# Designing a nanobody against GrpE

The starting design is a nanobody (VHH) that sits against the strands and adjoining loops of GrpE, a nucleotide exchange factor from Micrococcales. All structures and binding effects here are inferred by computation, not observed.

Target sequence: MAARSPPSPPSLEDTLGRLGWSSYGAVGDEFDPQIHEALTSQASTEVTVPTVRLVAQPGHRVGDRVVRPARVIVAQPE

Starting design: QVQLQESGGGLVQAGGSLRLSCAASGSFSAMLYVGWYRQAPGKQRELVAHSITGQRPEYADSVKGRFTISRDNAKNTVYLQMNSLKPEDTAVYYCNAILRLRDGDVGKYWGQGTQVTVSS

Predicted starting complex, target first:
Amino acid sequence: MAARSPPSPPSLEDTLGRLGWSSYGAVGDEFDPQIHEALTSQASTEVTVPTVRLVAQPGHRVGDRVVRPARVIVAQPE
Amino acid sequence: QVQLQESGGGLVQAGGSLRLSCAASGSFSAMLYVGWYRQAPGKQRELVAHSITGQRPEYADSVKGRFTISRDNAKNTVYLQMNSLKPEDTAVYYCNAILRLRDGDVGKYWGQGTQVTVSS
């Protein structure tokens, strides 16, 4: 005899996704001041363009509209 | 709510050593970035050393091999061990941190500074 749990209700994230809401920001992304906020930066010989080194907070958007930027630490090329 | 408090500064002769401490207090769950900066009279503030969680520390060229940044996570404290001090190291030293708060927000914080004076 097996008991079945009822399905969980949709999460807030699932509901927002259906409305076009998503989160973004990953280590290795090229830094873009229109969608990222640099909290601090460090010089690096390992990158050729400004690059996200750490994501402190992900960004959020609805469609193409940024609701809040991703807050990041940036590696700057030397 | 969150506070950074530096200590350990003072007067020391050239060639000597000091250890600076930066104690972080408040309702936070992680220190994502910690850094030491310094500012000498008439100069701009400059990076001395910093540490991003999960990465090796990085140092200004002027202090490499002489200074070491470290953390004690149990005490929420960041250290700067300064060896082979030179008069050029004379400055106010500031602790900087980027903290993840317990509510999930992120904040950037500075301490009040601690004076280091190296006499020749």

Numbering is sequential along each chain, not an antibody scheme. The binder's CDR1 and CDR3 cover a largely nonpolar patch formed by target Leu39, Thr40, Leu54, Ala56 and Ile73. CDR2 meets target Gln42 and Arg53, and CDR3 also reaches target Gln57 and Arg71.

Substitutions are always in the binder. Each design is built on and compared with the current lead, initially the starting design.

## Design 1: Q55D + K108F

Binder Gln55 packs against and hydrogen-bonds to target Arg53, while binder Lys108 bonds to the target's Leu39 backbone. Does Q55D + K108F make a weaker binder?

Prediction: Yes, far weaker, with no reliable pose. Phenylalanine cannot supply lysine's hydrogen bond, and aspartate may be too short, but either could be responsible.

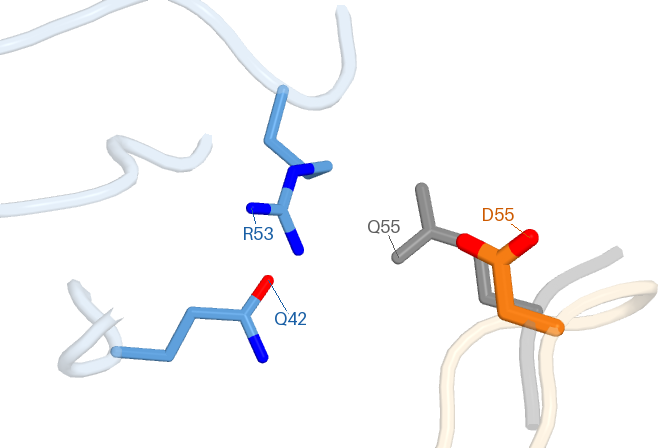
Q55D (old side chain gray, new orange) overlaid on the earlier pose, with target Gln42 and Arg53 in blue. In every panel, a dashed line is a polar contact in that particular model; some don't hold up in repeat predictions, and the text doesn't count them.

## Design 2: Q55E + G104D

Binder Gln55 meets target Arg53, and Gly104 in CDR3 grazes target Gln57. How does Q55E + G104D affect complex formation?

Prediction: It is essentially unaffected, so the lead stays. Glu55 forms a salt bridge with Arg53, binder Ile52 gains packing there, and Asp104 still only grazes Gln57. The bridge may merely compensate for glutamine's lost contacts.

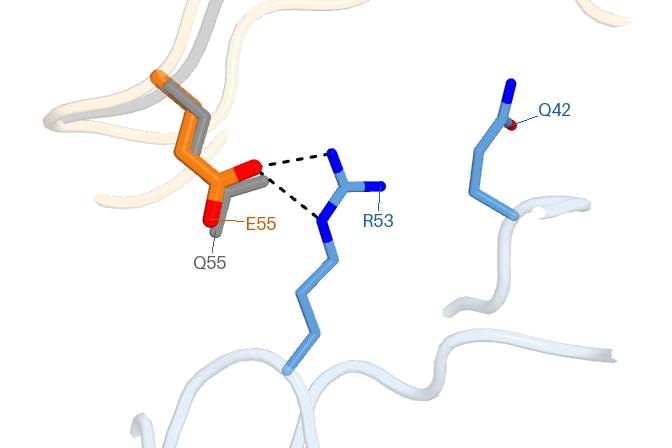
Q55E with target Gln42 and Arg53.

## Design 3: Y33K + I98A

Binder Tyr33 (CDR1) and Ile98 (CDR3) both rest on target Thr40 and Ile73, with Ile98 also reaching Leu39. Will Y33K + I98A engage GrpE more strongly?

Prediction: No, much less strongly, and the placement becomes uncertain. Adding charge while removing nonpolar bulk probably leaves this patch poorly covered.

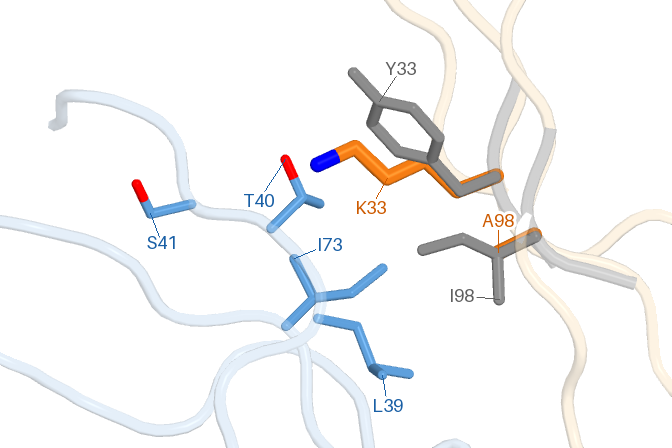
Y33K + I98A overlaid on the earlier pose, with target Leu39, Thr40, Ser41 and Ile73.

## Design 4: R100S + V106N

In CDR3, Arg100 hydrogen-bonds to the target's Ala56 backbone. Binder Val106 packs on target Ala56 and Gln57, and its backbone bonds to Arg71. With R100S + V106N, does the binder hold on differently?

Prediction: Yes, it holds far less well and has no dependable pose. Serine probably lacks arginine's reach, and asparagine brings polarity to a packing position.

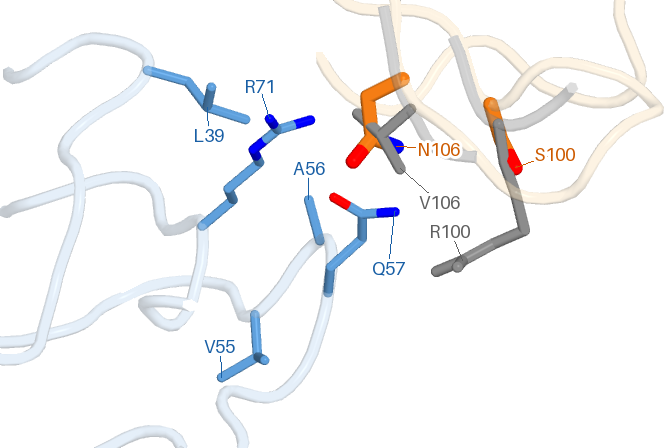
R100S + V106N with target Leu39, Val55, Ala56, Gln57 and Arg71.

## Design 5: Y33F + R100K

Binder Tyr33 lies on target Thr40 and Ile73, and binder Arg100 bonds to the Ala56 backbone. Does Y33F + R100K outperform the current lead in binding?

Prediction: It does, and becomes the current lead. Phe33 keeps the packing and adds target Gln42, while Lys100 preserves the hydrogen bond. Binder Gln55 now bonds to the Arg53 backbone and binder Gly104 to Gln57, though binder Ile52 leaves Ile73. These conservative changes may refine the fit, but their contributions cannot be separated.

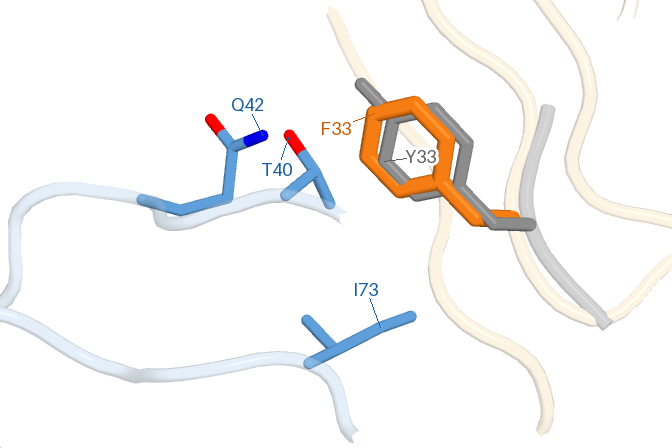
Y33F with target Thr40, Gln42 and Ile73.

## Design 6: I98N + D105K

Binder Ile98 covers target Leu39, Thr40 and Ile73. In the current lead, CDR3's Asp105 hydrogen-bonds to target Gln57 and forms a salt bridge with Arg71. Does I98N + D105K strengthen binding?

Prediction: No, binding gets much weaker, with no clear docking position. Asparagine likely suits the nonpolar patch poorly, and lysine could repel Arg71.

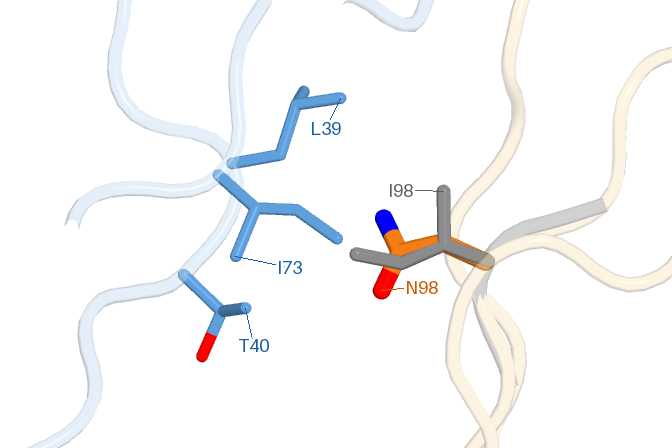
I98N overlaid on the earlier pose, with target Leu39, Thr40 and Ile73.

## Design 7: E58Y + K108G

Glu58 in CDR2 forms a salt bridge with target Arg53, and binder Lys108 bonds to the Leu39 backbone. Does E58Y + K108G weaken the binder?

Prediction: Yes, greatly, leaving its pose unresolved. Neither replacement can reproduce the old interaction, though which change matters more is unclear.

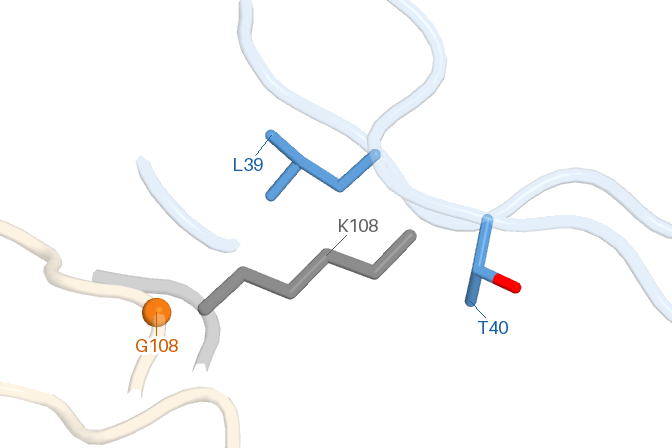
K108G with target Leu39 and Thr40.

## Design 8: I52E + D105L

Ile52 in CDR2 packs on target Arg53 and Leu54, while binder Asp105 engages Gln57 and Arg71. What does I52E + D105L do to complex formation?

Prediction: It is strongly disfavoured, and no convincing pose emerges. The pair probably mismatches both sites, putting charge against a leucine and a hydrocarbon against polar partners.

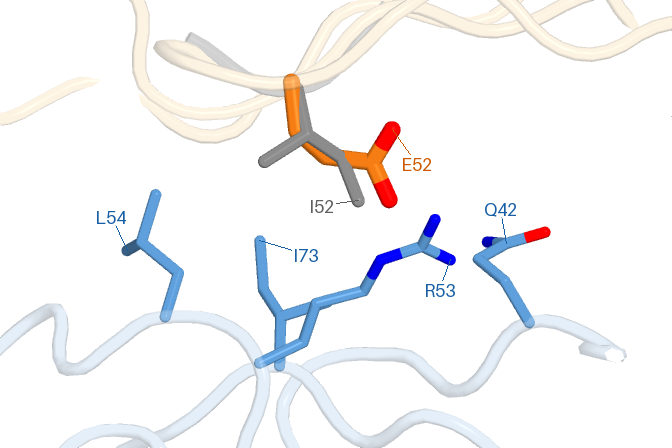
I52E overlaid on the earlier pose, with target Gln42, Arg53, Leu54 and Ile73.

## Design 9: Q55E + E58G

Binder Gln55 packs on target Arg53 and bonds to its backbone, while binder Glu58 pairs with its charge. Will Q55E + E58G engage the target more strongly?

Prediction: No, about as strongly, and the lead stays. Glu55 only packs on Arg53, and Gly58 has no lasting contact. Glu58's salt bridge appears dispensable here.

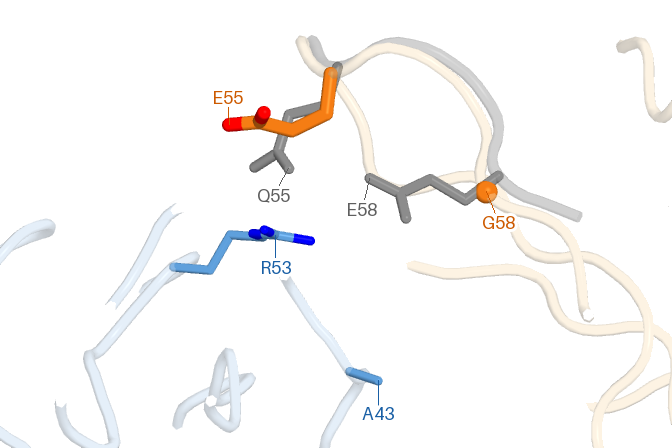
Q55E + E58G with target Ala43 and Arg53.

## Design 10: F33E + T53W

Binder Phe33 covers target Thr40, Gln42 and Ile73, and CDR2's Thr53 brushes target Leu54. If we swap in F33E + T53W, does the hold change?

Prediction: Yes, it loosens drastically, with no trustworthy pose. Glutamate likely replaces aromatic packing poorly, and tryptophan may crowd the interface.

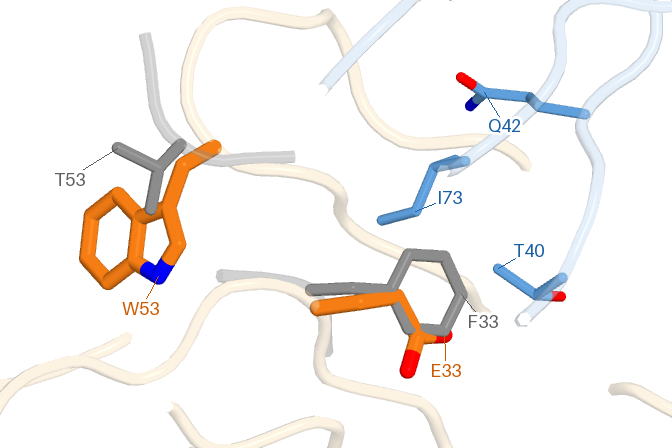
F33E + T53W with target Thr40, Gln42 and Ile73.

## Design 11: G104L + V106T

Binder Gly104 bonds through its backbone to target Gln57. Binder Val106 packs on Ala56 and Gln57 and bonds to Arg71. Is G104L + V106T a better binder than the current lead?

Prediction: No, it is far worse and cannot be placed reliably. Threonine has valine's shape, so its hydroxyl may be the problem, or leucine may disturb the loop.

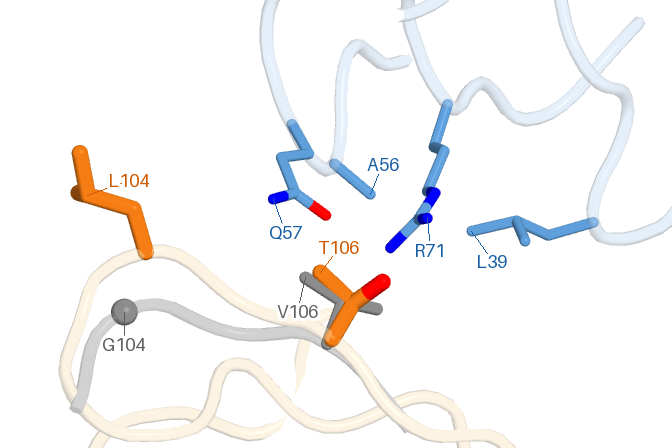
G104L + V106T with target Leu39, Ala56, Gln57 and Arg71.

## Design 12: H50W + V106A

His50 in CDR2 packs on target Gln42, and binder Val106 on Ala56 and Gln57. Does H50W + V106A strengthen binding?

Prediction: No, binding gets weaker. Trp50 keeps the packing and adds a hydrogen bond to Gln42. Ala106 retains only the backbone bond to target Arg71, while binder Gly104 loses its hydrogen bond and Asp105 its salt bridge. A looser CDR3 may outweigh the gain at Gln42.

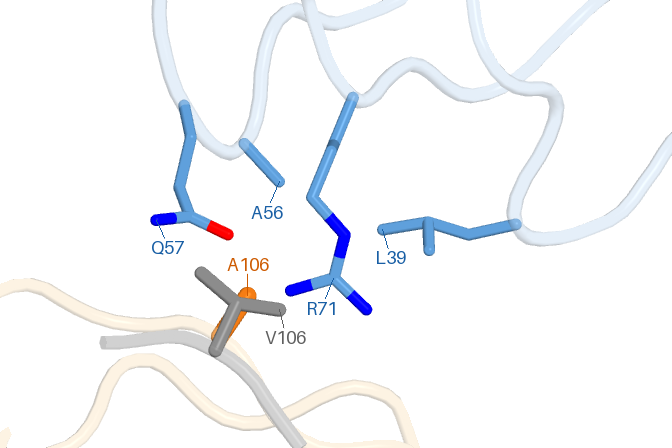
V106A with target Leu39, Ala56, Gln57 and Arg71.

## Design 13: D105S + V106E

Binder Asp105 engages target Gln57 and Arg71, beside Val106 resting on target Ala56 and Gln57. Does D105S + V106E make a weaker binder?

Prediction: Yes, far weaker, without a well-defined pose. Shifting the negative charge one position along probably sacrifices both the salt bridge and the nonpolar packing.

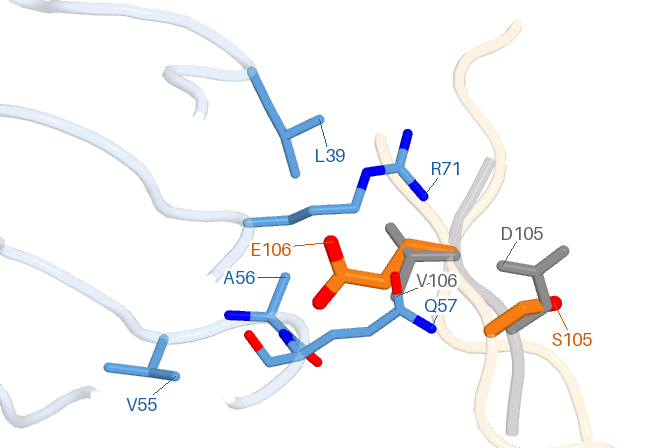
D105S + V106E overlaid on the earlier pose, with target Leu39, Val55, Ala56, Gln57 and Arg71.

## Design 14: L32V + I52V

Leu32 in CDR1 packs on target Leu54 and Ala56, and binder Ile52 on Arg53 and Leu54. How does L32V + I52V affect complex formation?

Prediction: It is disfavoured. Val32 only skims Leu54, Val52 trades Arg53 for Ile73, and binder Lys100 loses its bond to Ala56. The smaller side chains seem to fill this region less well.

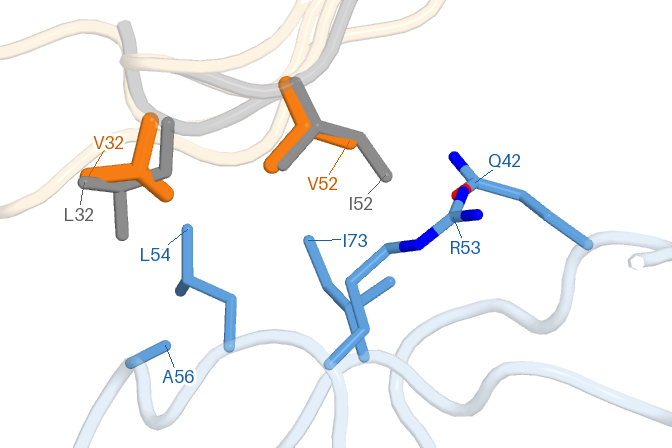
L32V + I52V with target Gln42, Arg53, Leu54, Ala56 and Ile73.

## Design 15: K100F + V106Q

Binder Lys100 bonds to the backbone of target Ala56, on which binder Val106 also packs. Will K100F + V106Q engage GrpE more strongly?

Prediction: No, far less strongly, and the docking is uncertain. Phenylalanine's ring cannot donate that bond, and glutamine may be too long and polar for valine's place.

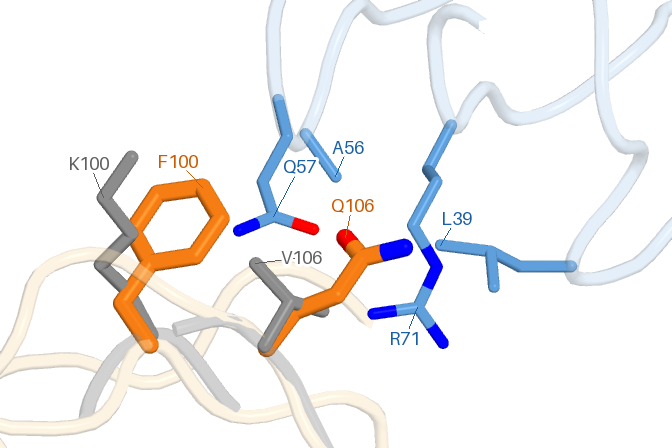
K100F + V106Q overlaid on the earlier pose, with target Leu39, Ala56, Gln57 and Arg71.

## Design 16: L32Y + I98R

Binder Leu32 meets target Leu54 and Ala56, while binder Ile98 meets Leu39, Thr40 and Ile73. With L32Y + I98R, does the binder hold on differently?

Prediction: Yes, much more poorly, with no credible pose. Both replacements are larger and more polar, which probably disrupts close nonpolar packing.

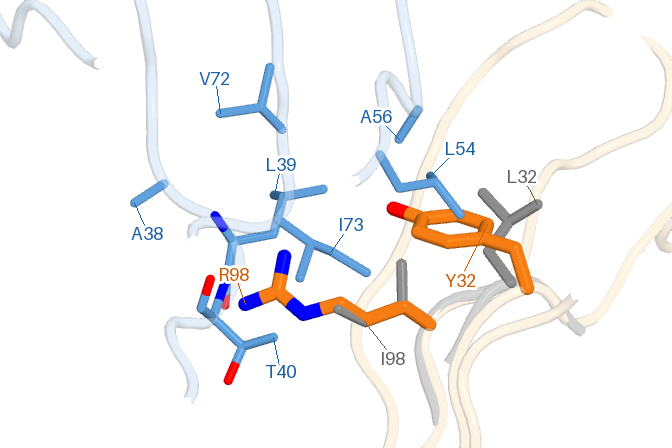
L32Y + I98R overlaid on the earlier pose, with target Ala38, Leu39, Thr40, Leu54, Ala56, Val72 and Ile73.

## Design 17: Q55E + E58V

Binder Gln55 and Glu58 both engage target Arg53, through its backbone and its charge respectively. Does Q55E + E58V outperform the current lead in binding?

Prediction: It does, and takes over as the current lead. Glu55 packs on Arg53 and forms the salt bridge, while Val58 packs on target Gln42. Binder Ile52 gains a backbone bond to Gln42 and regains Ile73. Design 9 differs only in having Gly58, so valine makes the difference alongside Glu55, plausibly through its packing.

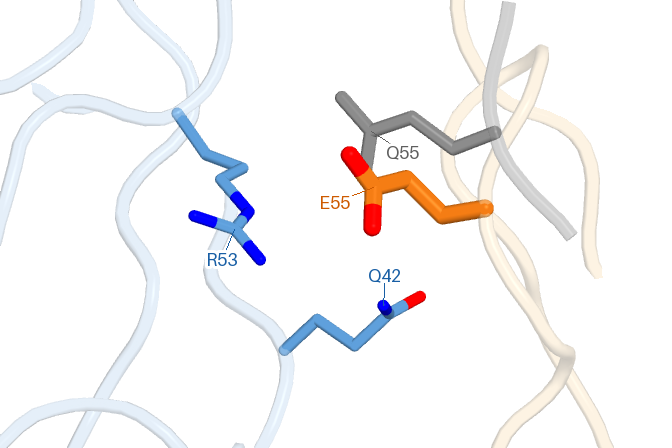
Q55E with target Gln42 and Arg53.

## Design 18: T53I + G104D

Binder Thr53 has no persistent target contact, and binder Gly104 bonds through its backbone to Gln57. Does T53I + G104D strengthen binding?

Prediction: Yes, and this becomes the current lead. Ile53 just brushes target Leu54, while Asp104 keeps the backbone bond and adds a salt bridge with target Arg68. Binder Ile52 loses its bond to Gln42, and Glu55 its packing on Arg53. The new bridge, absent in Design 2, may explain the gain, but neither substitution is tested alone.

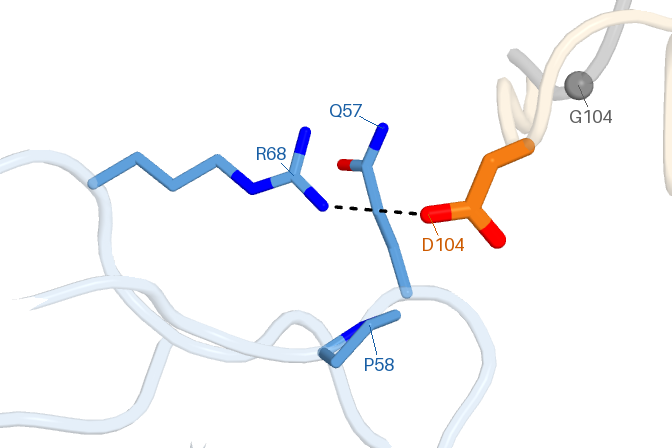
G104D with target Gln57, Pro58 and Arg68.

## Design 19: L32G + H50Y

Binder Leu32 packs on target Leu54 and Ala56, and binder His50 on Gln42. Does L32G + H50Y weaken the binder?

Prediction: Yes, severely, leaving no reliable pose. Glycine removes leucine's packing altogether, a likely cost, though tyrosine may also contribute.

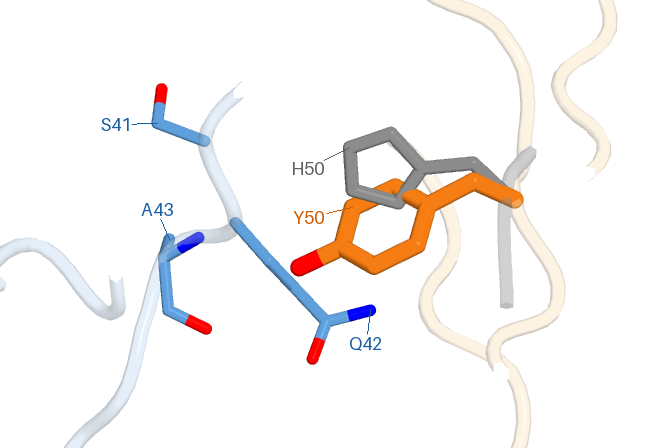
H50Y overlaid on the earlier pose, with target Ser41, Gln42 and Ala43.

## What GrpE wants from a binder

The best overall is Design 18, carrying Y33F + T53I + Q55E + E58V + R100K + G104D. It is predicted to bind far better than the starting design, with a confidently modelled interface.

Final design: QVQLQESGGGLVQAGGSLRLSCAASGSFSAMLFVGWYRQAPGKQRELVAHSIIGERPVYADSVKGRFTISRDNAKNTVYLQMNSLKPEDTAVYYCNAILKLRDDDVGKYWGQGTQVTVSS

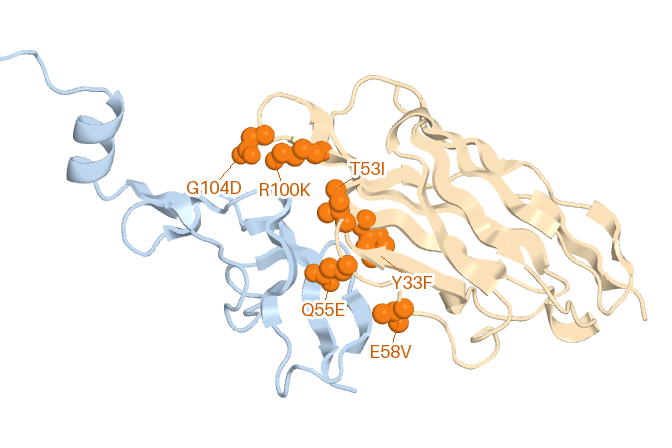
The final complex, with GrpE pale blue, the binder pale orange and side chains that differ from the start as orange spheres.

The predictions favour a well-filled nonpolar centre. Binder Phe33 and Ile98 cover target Thr40 and Ile73, binder Leu32 and Ile52 cover Leu54, and binder Val106 rests on Ala56. Binder His50 and Val58 pack against target Gln42.

Around this centre, they favour binder Glu55 and Asp104 facing target Arg53 and Arg68, and long hydrogen-bond donors, binder Lys100 and Lys108, reaching the target backbone at Ala56 and Leu39. Binder Asp105 is not among the final contacts, but every design replacing it is predicted to fare far worse.

Because substitutions come in pairs, individual blame remains uncertain. Still, the predictions argue against charge at binder positions 33, 52 and 98, polar side chains at 106, shrinking the residues at 32, 98 or 106, and removing the donors that reach the target's backbone.